# Side-chain chemistry at a minibinder interface with archease

The target was archease from Thermoplasma, a member of a protein family that assists RNA ligation.

Target sequence: MDSDDNRTLSYEVVDHESDIGVIVYGKTYEELFSNAVYAMADLIVDVSRLKENRKMHEVITGKTPEDIMVNLLSRVLFYLDTYYILYYRITSKYSDGELDAYFYGSEIPEGIEYRNVIKAVTYSDLAVKPEEGYAKIIFDL

The 81-residue starting minibinder: MTLEELSARAEEVQEGDTTLYIVPVPYEDENGEEREGKVRVKAEDIEEHVALLENYRLVQVGEFEEDGEPEPELSLRPLDR

The site on the target combined a strand running from Asn53 to Glu58 with a helix bearing Arg75, Phe78, Asp81, Thr82 and Tyr83. Nearby lay the target's Tyr84, in a loop, and its acidic Glu107 and Glu110. The binder met the strand with its own fourth and fifth strands, and covered the helix mainly with its third strand and second helix.

All structures and binding effects described here were predicted, and experiments might show something different. Each design carried substitutions in the binder and was compared with the baseline, the best design up to that point.

## Around the target helix

The first design combined Leu52→Val with Leu76→Tyr and came out far behind in the prediction. Binder Leu52, in the second helix, had rested against target Phe78. Binder Leu76, in the fifth strand, had paired its backbone with target His57 and touched target Glu58. The variant could not be placed reliably on the target, so the starting design remained the baseline. Valine may have left a gap or tyrosine may have crowded the strand, but the two effects could not be separated.

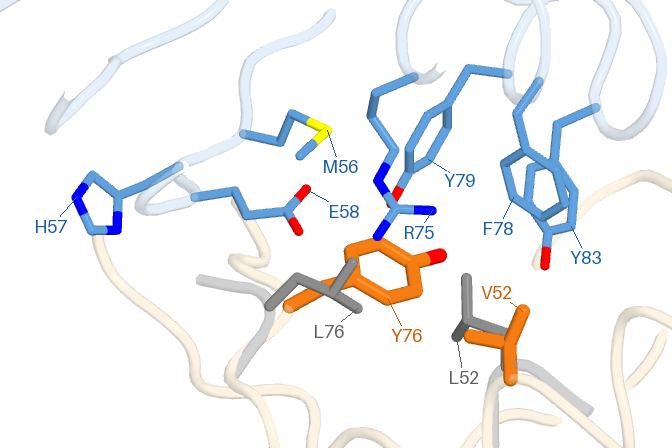
Leu52→Val and Leu76→Tyr laid onto the earlier pose, with old side chains gray, new ones orange and target residues, including His57, Glu58 and Phe78, blue. Each close-up shows one of several predicted models, with close polar atoms joined by dashes; the text counts only contacts that most of the models share.

With Asp45→Lys, the modelled interface improved greatly. Aspartate in this binder loop had touched only target Thr82, whereas lysine also reached target Asp81. Binder Lys42 gained packing against Asp81 and a hydrogen bond to its backbone, and binder Thr18 met target Tyr84, although binder Phe64 lost contact with target Asn53. Replacing a negative charge with a positive one probably suited this acidic end of the target helix. Lys45 was carried forward.

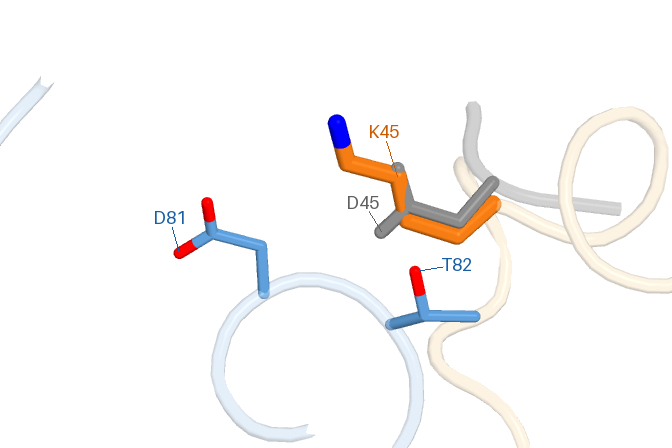
Asp45→Lys beside target Asp81 and Thr82.

Glu48→Leu, in the binder's second helix, made the modelled interface deteriorate sharply and was dropped. The glutamate lay against target Phe78 in the baseline and had hydrogen-bonded to target Thr82 in the starting design. With leucine, no dependable bound arrangement emerged. A hydrophobic residue might seem a natural partner for phenylalanine, but this position may have needed glutamate's polar tip or its more slender stem.

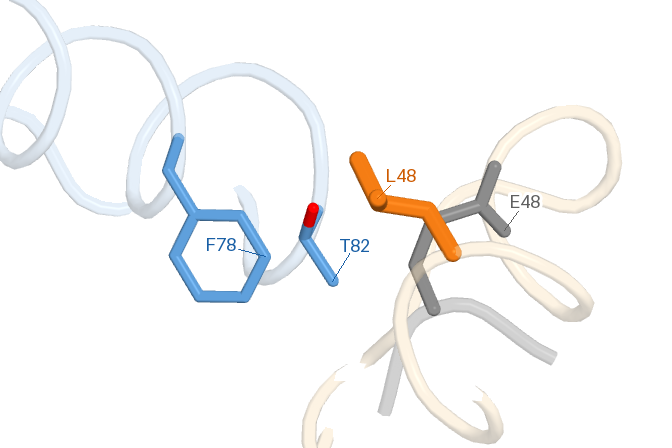
Glu48→Leu with target Phe78 and Thr82.

Asp17→Pro together with Val41→Glu came out far behind in the prediction, and neither was kept. Binder Asp17, in a loop, had no persistent target contact, while binder Val41, in the third strand, packed against target Tyr83. The variant's position on the target was uncertain. Burying a carboxylate beside an aromatic ring can be costly, and proline restricts the backbone, so either substitution could have been responsible.

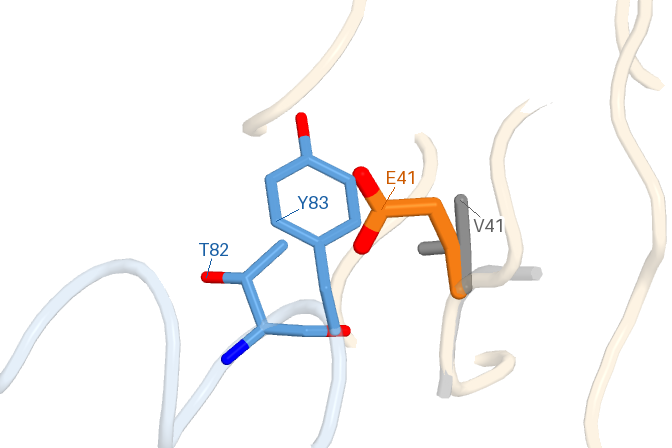
Val41→Glu laid onto the earlier pose, near target Thr82 and Tyr83.

## The target strand from Asn53 to Lys55

The design with Glu66→Val came out ahead in the prediction and became the baseline. In the binder's fourth strand, Glu66 had formed a salt bridge with target Arg54 but also sat close to the negative charge of target Glu107. Valine gave up both and packed against target Asn53. Relief from repulsion, perhaps helped by valine's preference for strands, seems to have outweighed the lost ion pair. A salt bridge has to be judged together with the charges around it.

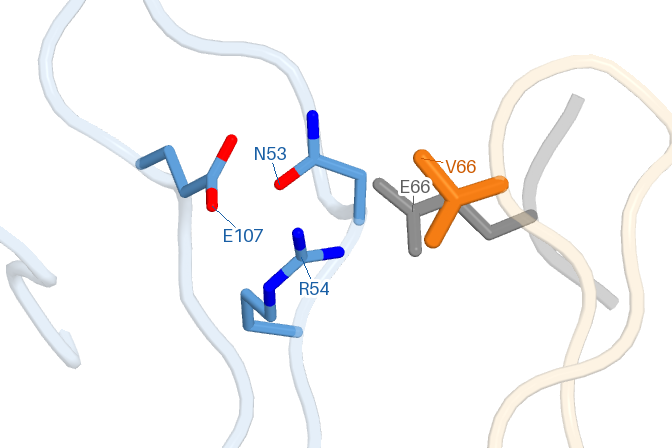
Glu66→Val among target Asn53, Arg54 and Glu107.

After Glu73→Ala, in the binder's fifth strand, the modelled interface deteriorated, so glutamate stayed. Both side chains packed against target Lys55, and the contacts alone did not explain the difference. Plausibly the longer, negatively charged glutamate complemented the lysine better than a methyl group could.

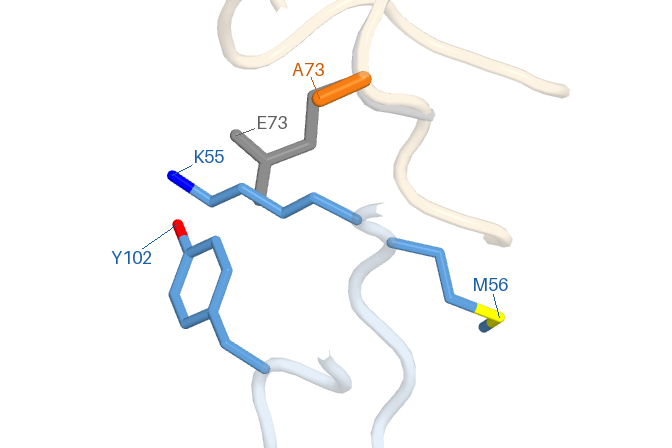
Glu73→Ala with target Lys55, Met56 and Tyr102.

## The target's adjacent tyrosines

Leu20→Tyr left the prediction essentially level and was not adopted. In this baseline the leucine, in the binder's second strand, had no lasting contact with the target, and tyrosine only grazed target Tyr84. Binder Glu15 also came near the like charge of target Glu110. The larger ring apparently added too little packing to matter.

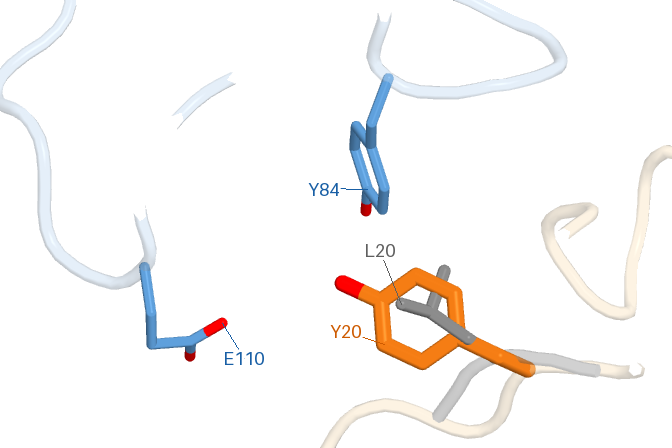
Leu20→Tyr near target Tyr84 and Glu110.

The modelled interface held steady with Val41→Ala, and the baseline kept valine. That binder side chain had touched target Thr82 and Tyr83, of which alanine retained only Tyr83. Elsewhere, binder Leu76 picked up a contact with target Met56. The full bulk of valine therefore seemed unnecessary at this point in the third strand.

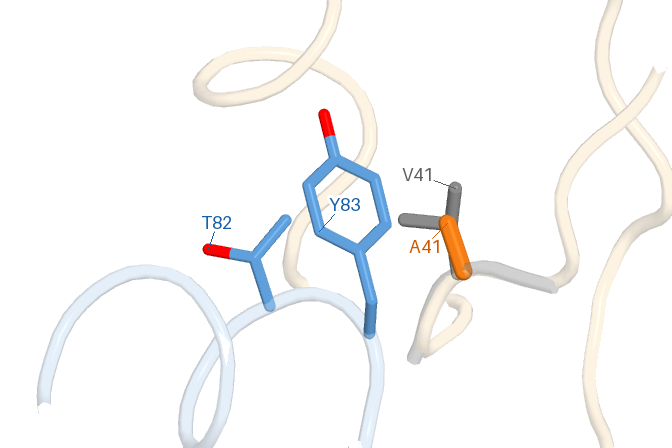
Val41→Ala beside target Thr82 and Tyr83.

## Backbone pairing at target His57 and Thr82

Leu74→Ile, in the binder's fifth strand, came out even in the prediction and was not retained. Both residues made the same main-chain hydrogen bond with target His57. Such a bond does not involve the side chain, which probably explains why moving the branch point mattered so little.

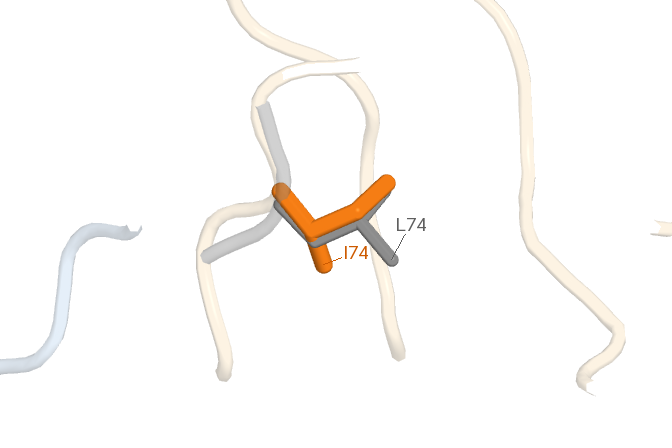
Leu74→Ile, with no target residue close enough to be drawn.

At the same position, Leu74→Arg also left the modelled interface about as it was, and leucine stayed. The backbone bond to target His57 persisted, and the new positive charge found no partner on the target. Tolerance of such different chemistry suggested that this binder side chain pointed away from the interface.

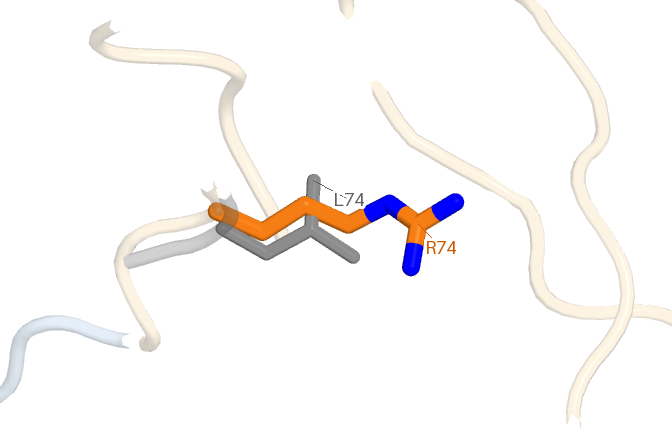
Leu74→Arg, with no target residue within drawing distance.

Combining Ser75→Glu with Leu76→Val put the design behind in the prediction, and both were discarded. Binder position 75 still touched and hydrogen-bonded to target His57, while binder position 76 kept its backbone bond to that histidine and its packing against target Glu58. Binder Tyr56, however, traded its hydrogen bond to target Arg75 for simple packing, and binder Glu73 gained a salt bridge with target Lys55. The lost hydrogen bond may have mattered, but neither substitution could be singled out.

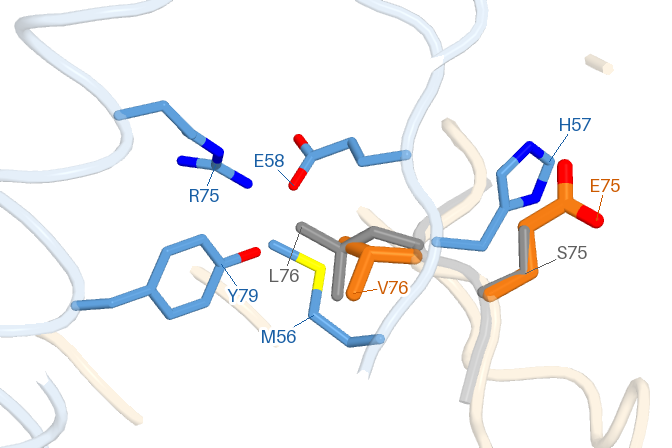
Ser75→Glu and Leu76→Val with target Met56, His57, Glu58, Arg75 and Tyr79.

Lys42→Ser, in the binder's third strand, made no appreciable difference to the prediction, so lysine remained. Serine lost the packing against target Asp81 and the hydrogen bond to its backbone. It preserved the main-chain bond with target Thr82 and the contact with target Tyr84, which may have been the more useful interactions at this position.

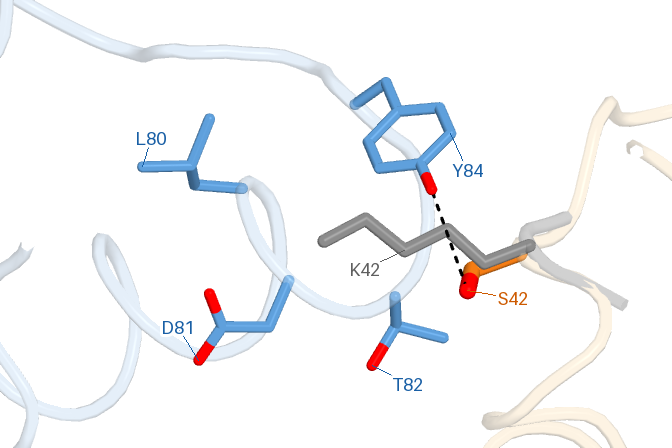
Lys42→Ser with target Leu80, Asp81, Thr82 and Tyr84.

## Across the helix, strand and neighbouring loops

The modelled interface deteriorated severely when His49→Phe was paired with Glu73→Tyr, and the baseline stood. Binder His49, in the second helix, had both packed against and hydrogen-bonded to target Tyr83, while binder Glu73 had lain along target Lys55. No trustworthy complex was obtained for the variant. Phenylalanine cannot make histidine's side-chain hydrogen bond, and tyrosine removed a negative charge beside a lysine, so both may have contributed.

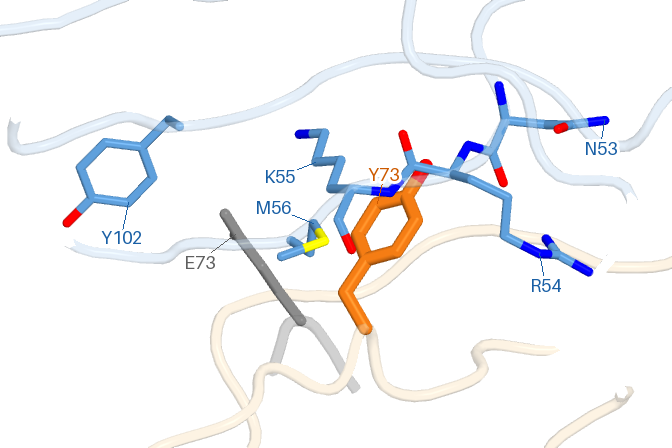
Glu73→Tyr laid onto the earlier pose, with target residues including Arg54, Lys55 and Tyr102.

A design carrying Glu15→Leu and Leu74→Tyr came out ahead in the prediction, and both entered the baseline. In the binder's first strand, Glu15 had only brushed target Glu110, whereas leucine packed against both that residue and target Tyr84. Binder Tyr74 simply kept the backbone bond with target His57, and binder Lys42 added packing against target Thr82. Exchanging an acid near Glu110 for a nonpolar contact offered a plausible explanation, although neither substitution was tested alone.

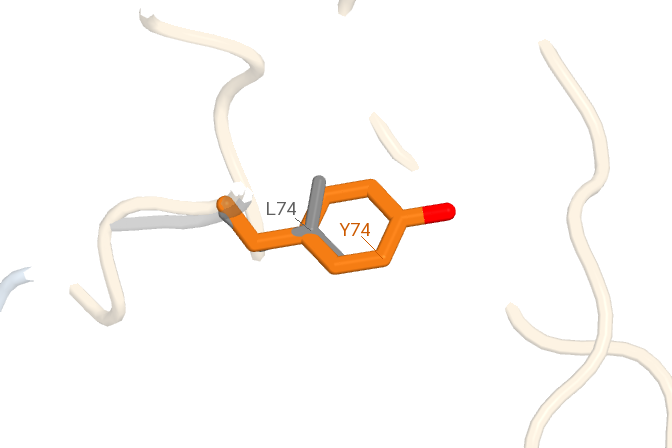
Leu74→Tyr, with no target residue near enough to appear.

Tyr56→Gln with Ser75→Arg fell far behind in the prediction and went no further. Binder Tyr56, in the fourth strand, had hydrogen-bonded to target Arg75, but glutamine made no stable contact. The binder's new arginine kept serine's interactions with target His57 and added a salt bridge to target Asp100. Binder Tyr74 gained contact with target Met56, while binder Leu20 lost contact with target Tyr84. Losing the tyrosine's reach may have been the main cost, though the paired change left this unproven. The extra salt bridge did not rescue the design.

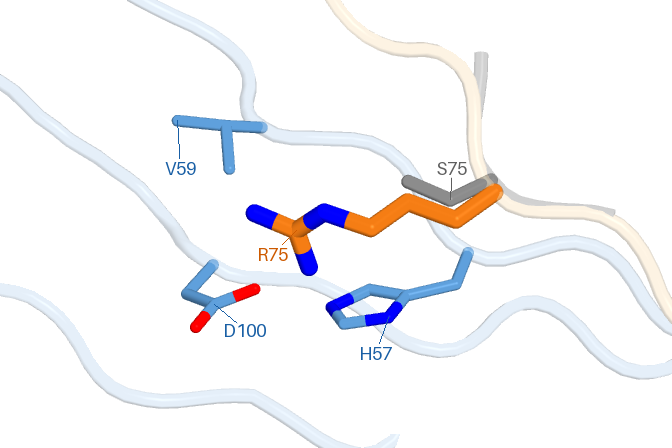
Ser75→Arg with target His57, Val59 and Asp100.

## The aromatic face of the target helix

With Val41→Phe, the modelled interface was about unchanged, and valine was kept. The ring packed against target Tyr83, but neither it nor binder Lys42 retained packing against target Thr82. Since alanine had also been tolerated, binder position 41 appeared to accept nonpolar side chains of very different sizes.

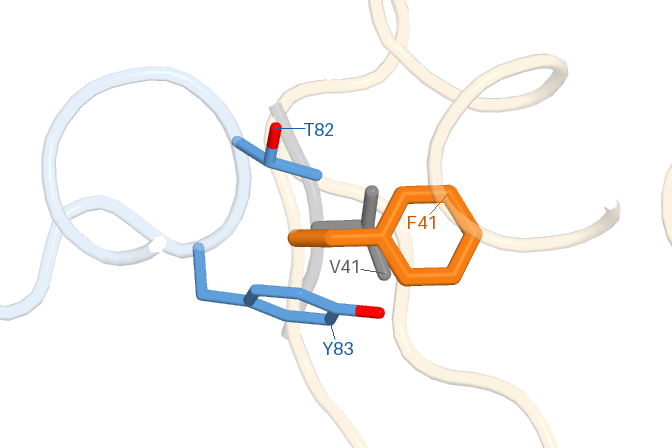
Val41→Phe beside target Thr82 and Tyr83.

Leu52→Asp caused the modelled interface to deteriorate greatly and was rejected. In this baseline, binder Leu52 lay against both target Phe78 and Tyr83, and with aspartate the binder had no convincing placement. A short, charged side chain would cover those rings poorly and pay a penalty for shedding water. This single substitution gave the clearest evidence that the position favored hydrophobic packing.

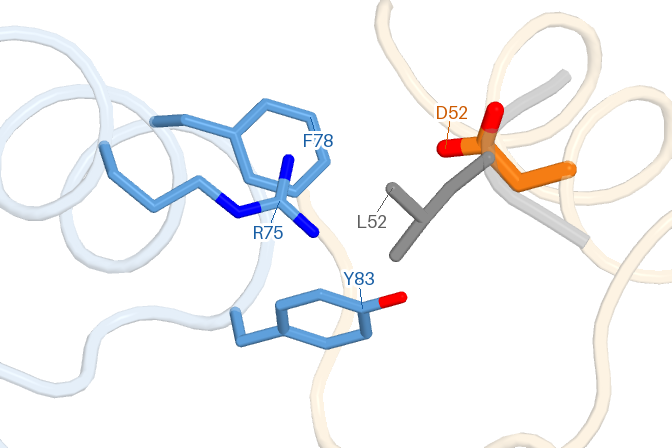
Leu52→Asp with target Arg75, Phe78 and Tyr83.

The pairing of Val41→Asn and Leu52→Tyr came out far behind in the prediction, leaving the baseline intact. Between them, the original binder residues had covered target Phe78, Thr82 and Tyr83, but the variant's contacts could not be established. Asparagine may have been too polar for this surface, tyrosine too large, or both.

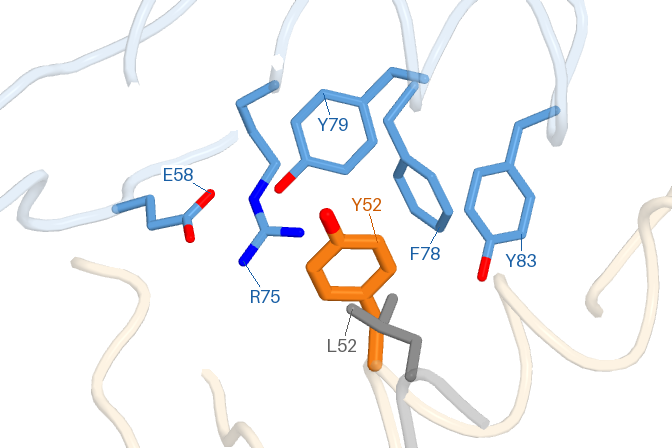
Leu52→Tyr laid onto the earlier pose, with target residues including Phe78, Tyr79 and Tyr83.

## The target loop at Glu110

Under Leu15→Asp and Tyr74→Leu, the modelled interface deteriorated, and neither was carried forward. Binder Asp15 lost leucine's packing against target Tyr84 and Glu110 and placed a negative charge near the latter. Binder position 74 kept its backbone bond with target His57. Packing also disappeared between binder Lys42 and target Thr82, and between binder Leu52 and target Tyr83. Given the earlier tolerance at position 74, the change at position 15 was the likelier cause, but it was again not isolated.

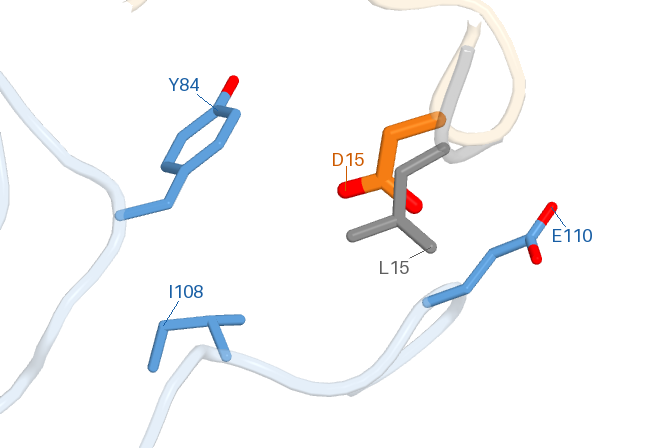
Leu15→Asp near target Tyr84, Ile108 and Glu110.

## The interface as a whole

The best design of the series differed from the start by Glu15→Leu, Asp45→Lys, Glu66→Val and Leu74→Tyr. It came out far ahead of the start in the prediction, and its interface was modelled with confidence.

Final sequence: MTLEELSARAEEVQLGDTTLYIVPVPYEDENGEEREGKVRVKAEKIEEHVALLENYRLVQVGEFEVDGEPEPEYSLRPLDR

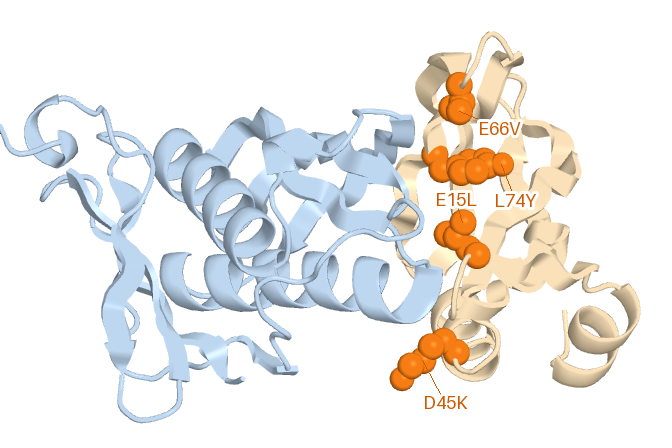
The whole final complex, with the target pale blue, the binder pale orange and side chains that differ from the start shown as orange spheres.

The predictions favored a binder that covered the aromatic face of the target helix, with leucine at position 52 against target Phe78 and Tyr83 and a nonpolar residue, small or large, at position 41. Glutamate was strongly preferred to leucine at binder position 48, although it had no steady contact in the final complex. Hydrogen bonds from binder His49 to target Tyr83 and from binder Tyr56 to target Arg75 also appeared worth preserving, on the evidence of paired substitutions.

Along the target strand, binder positions 74 and 76 paired their backbones with target His57. Position 74 accepted varied side chains, whereas every design that altered binder Ser75 or Leu76 fell behind, always with two substitutions present.

Around these contacts, the predictions favored attention to the target's charges. Binder Lys45 faced target Asp81 and binder Glu73 faced target Lys55, both forming salt bridges in the final model, while nonpolar residues suited binder position 66 and probably position 15. The main things they disfavored were a charge against the aromatic face and acidic side chains beside the target's Asp81, Glu107 and Glu110.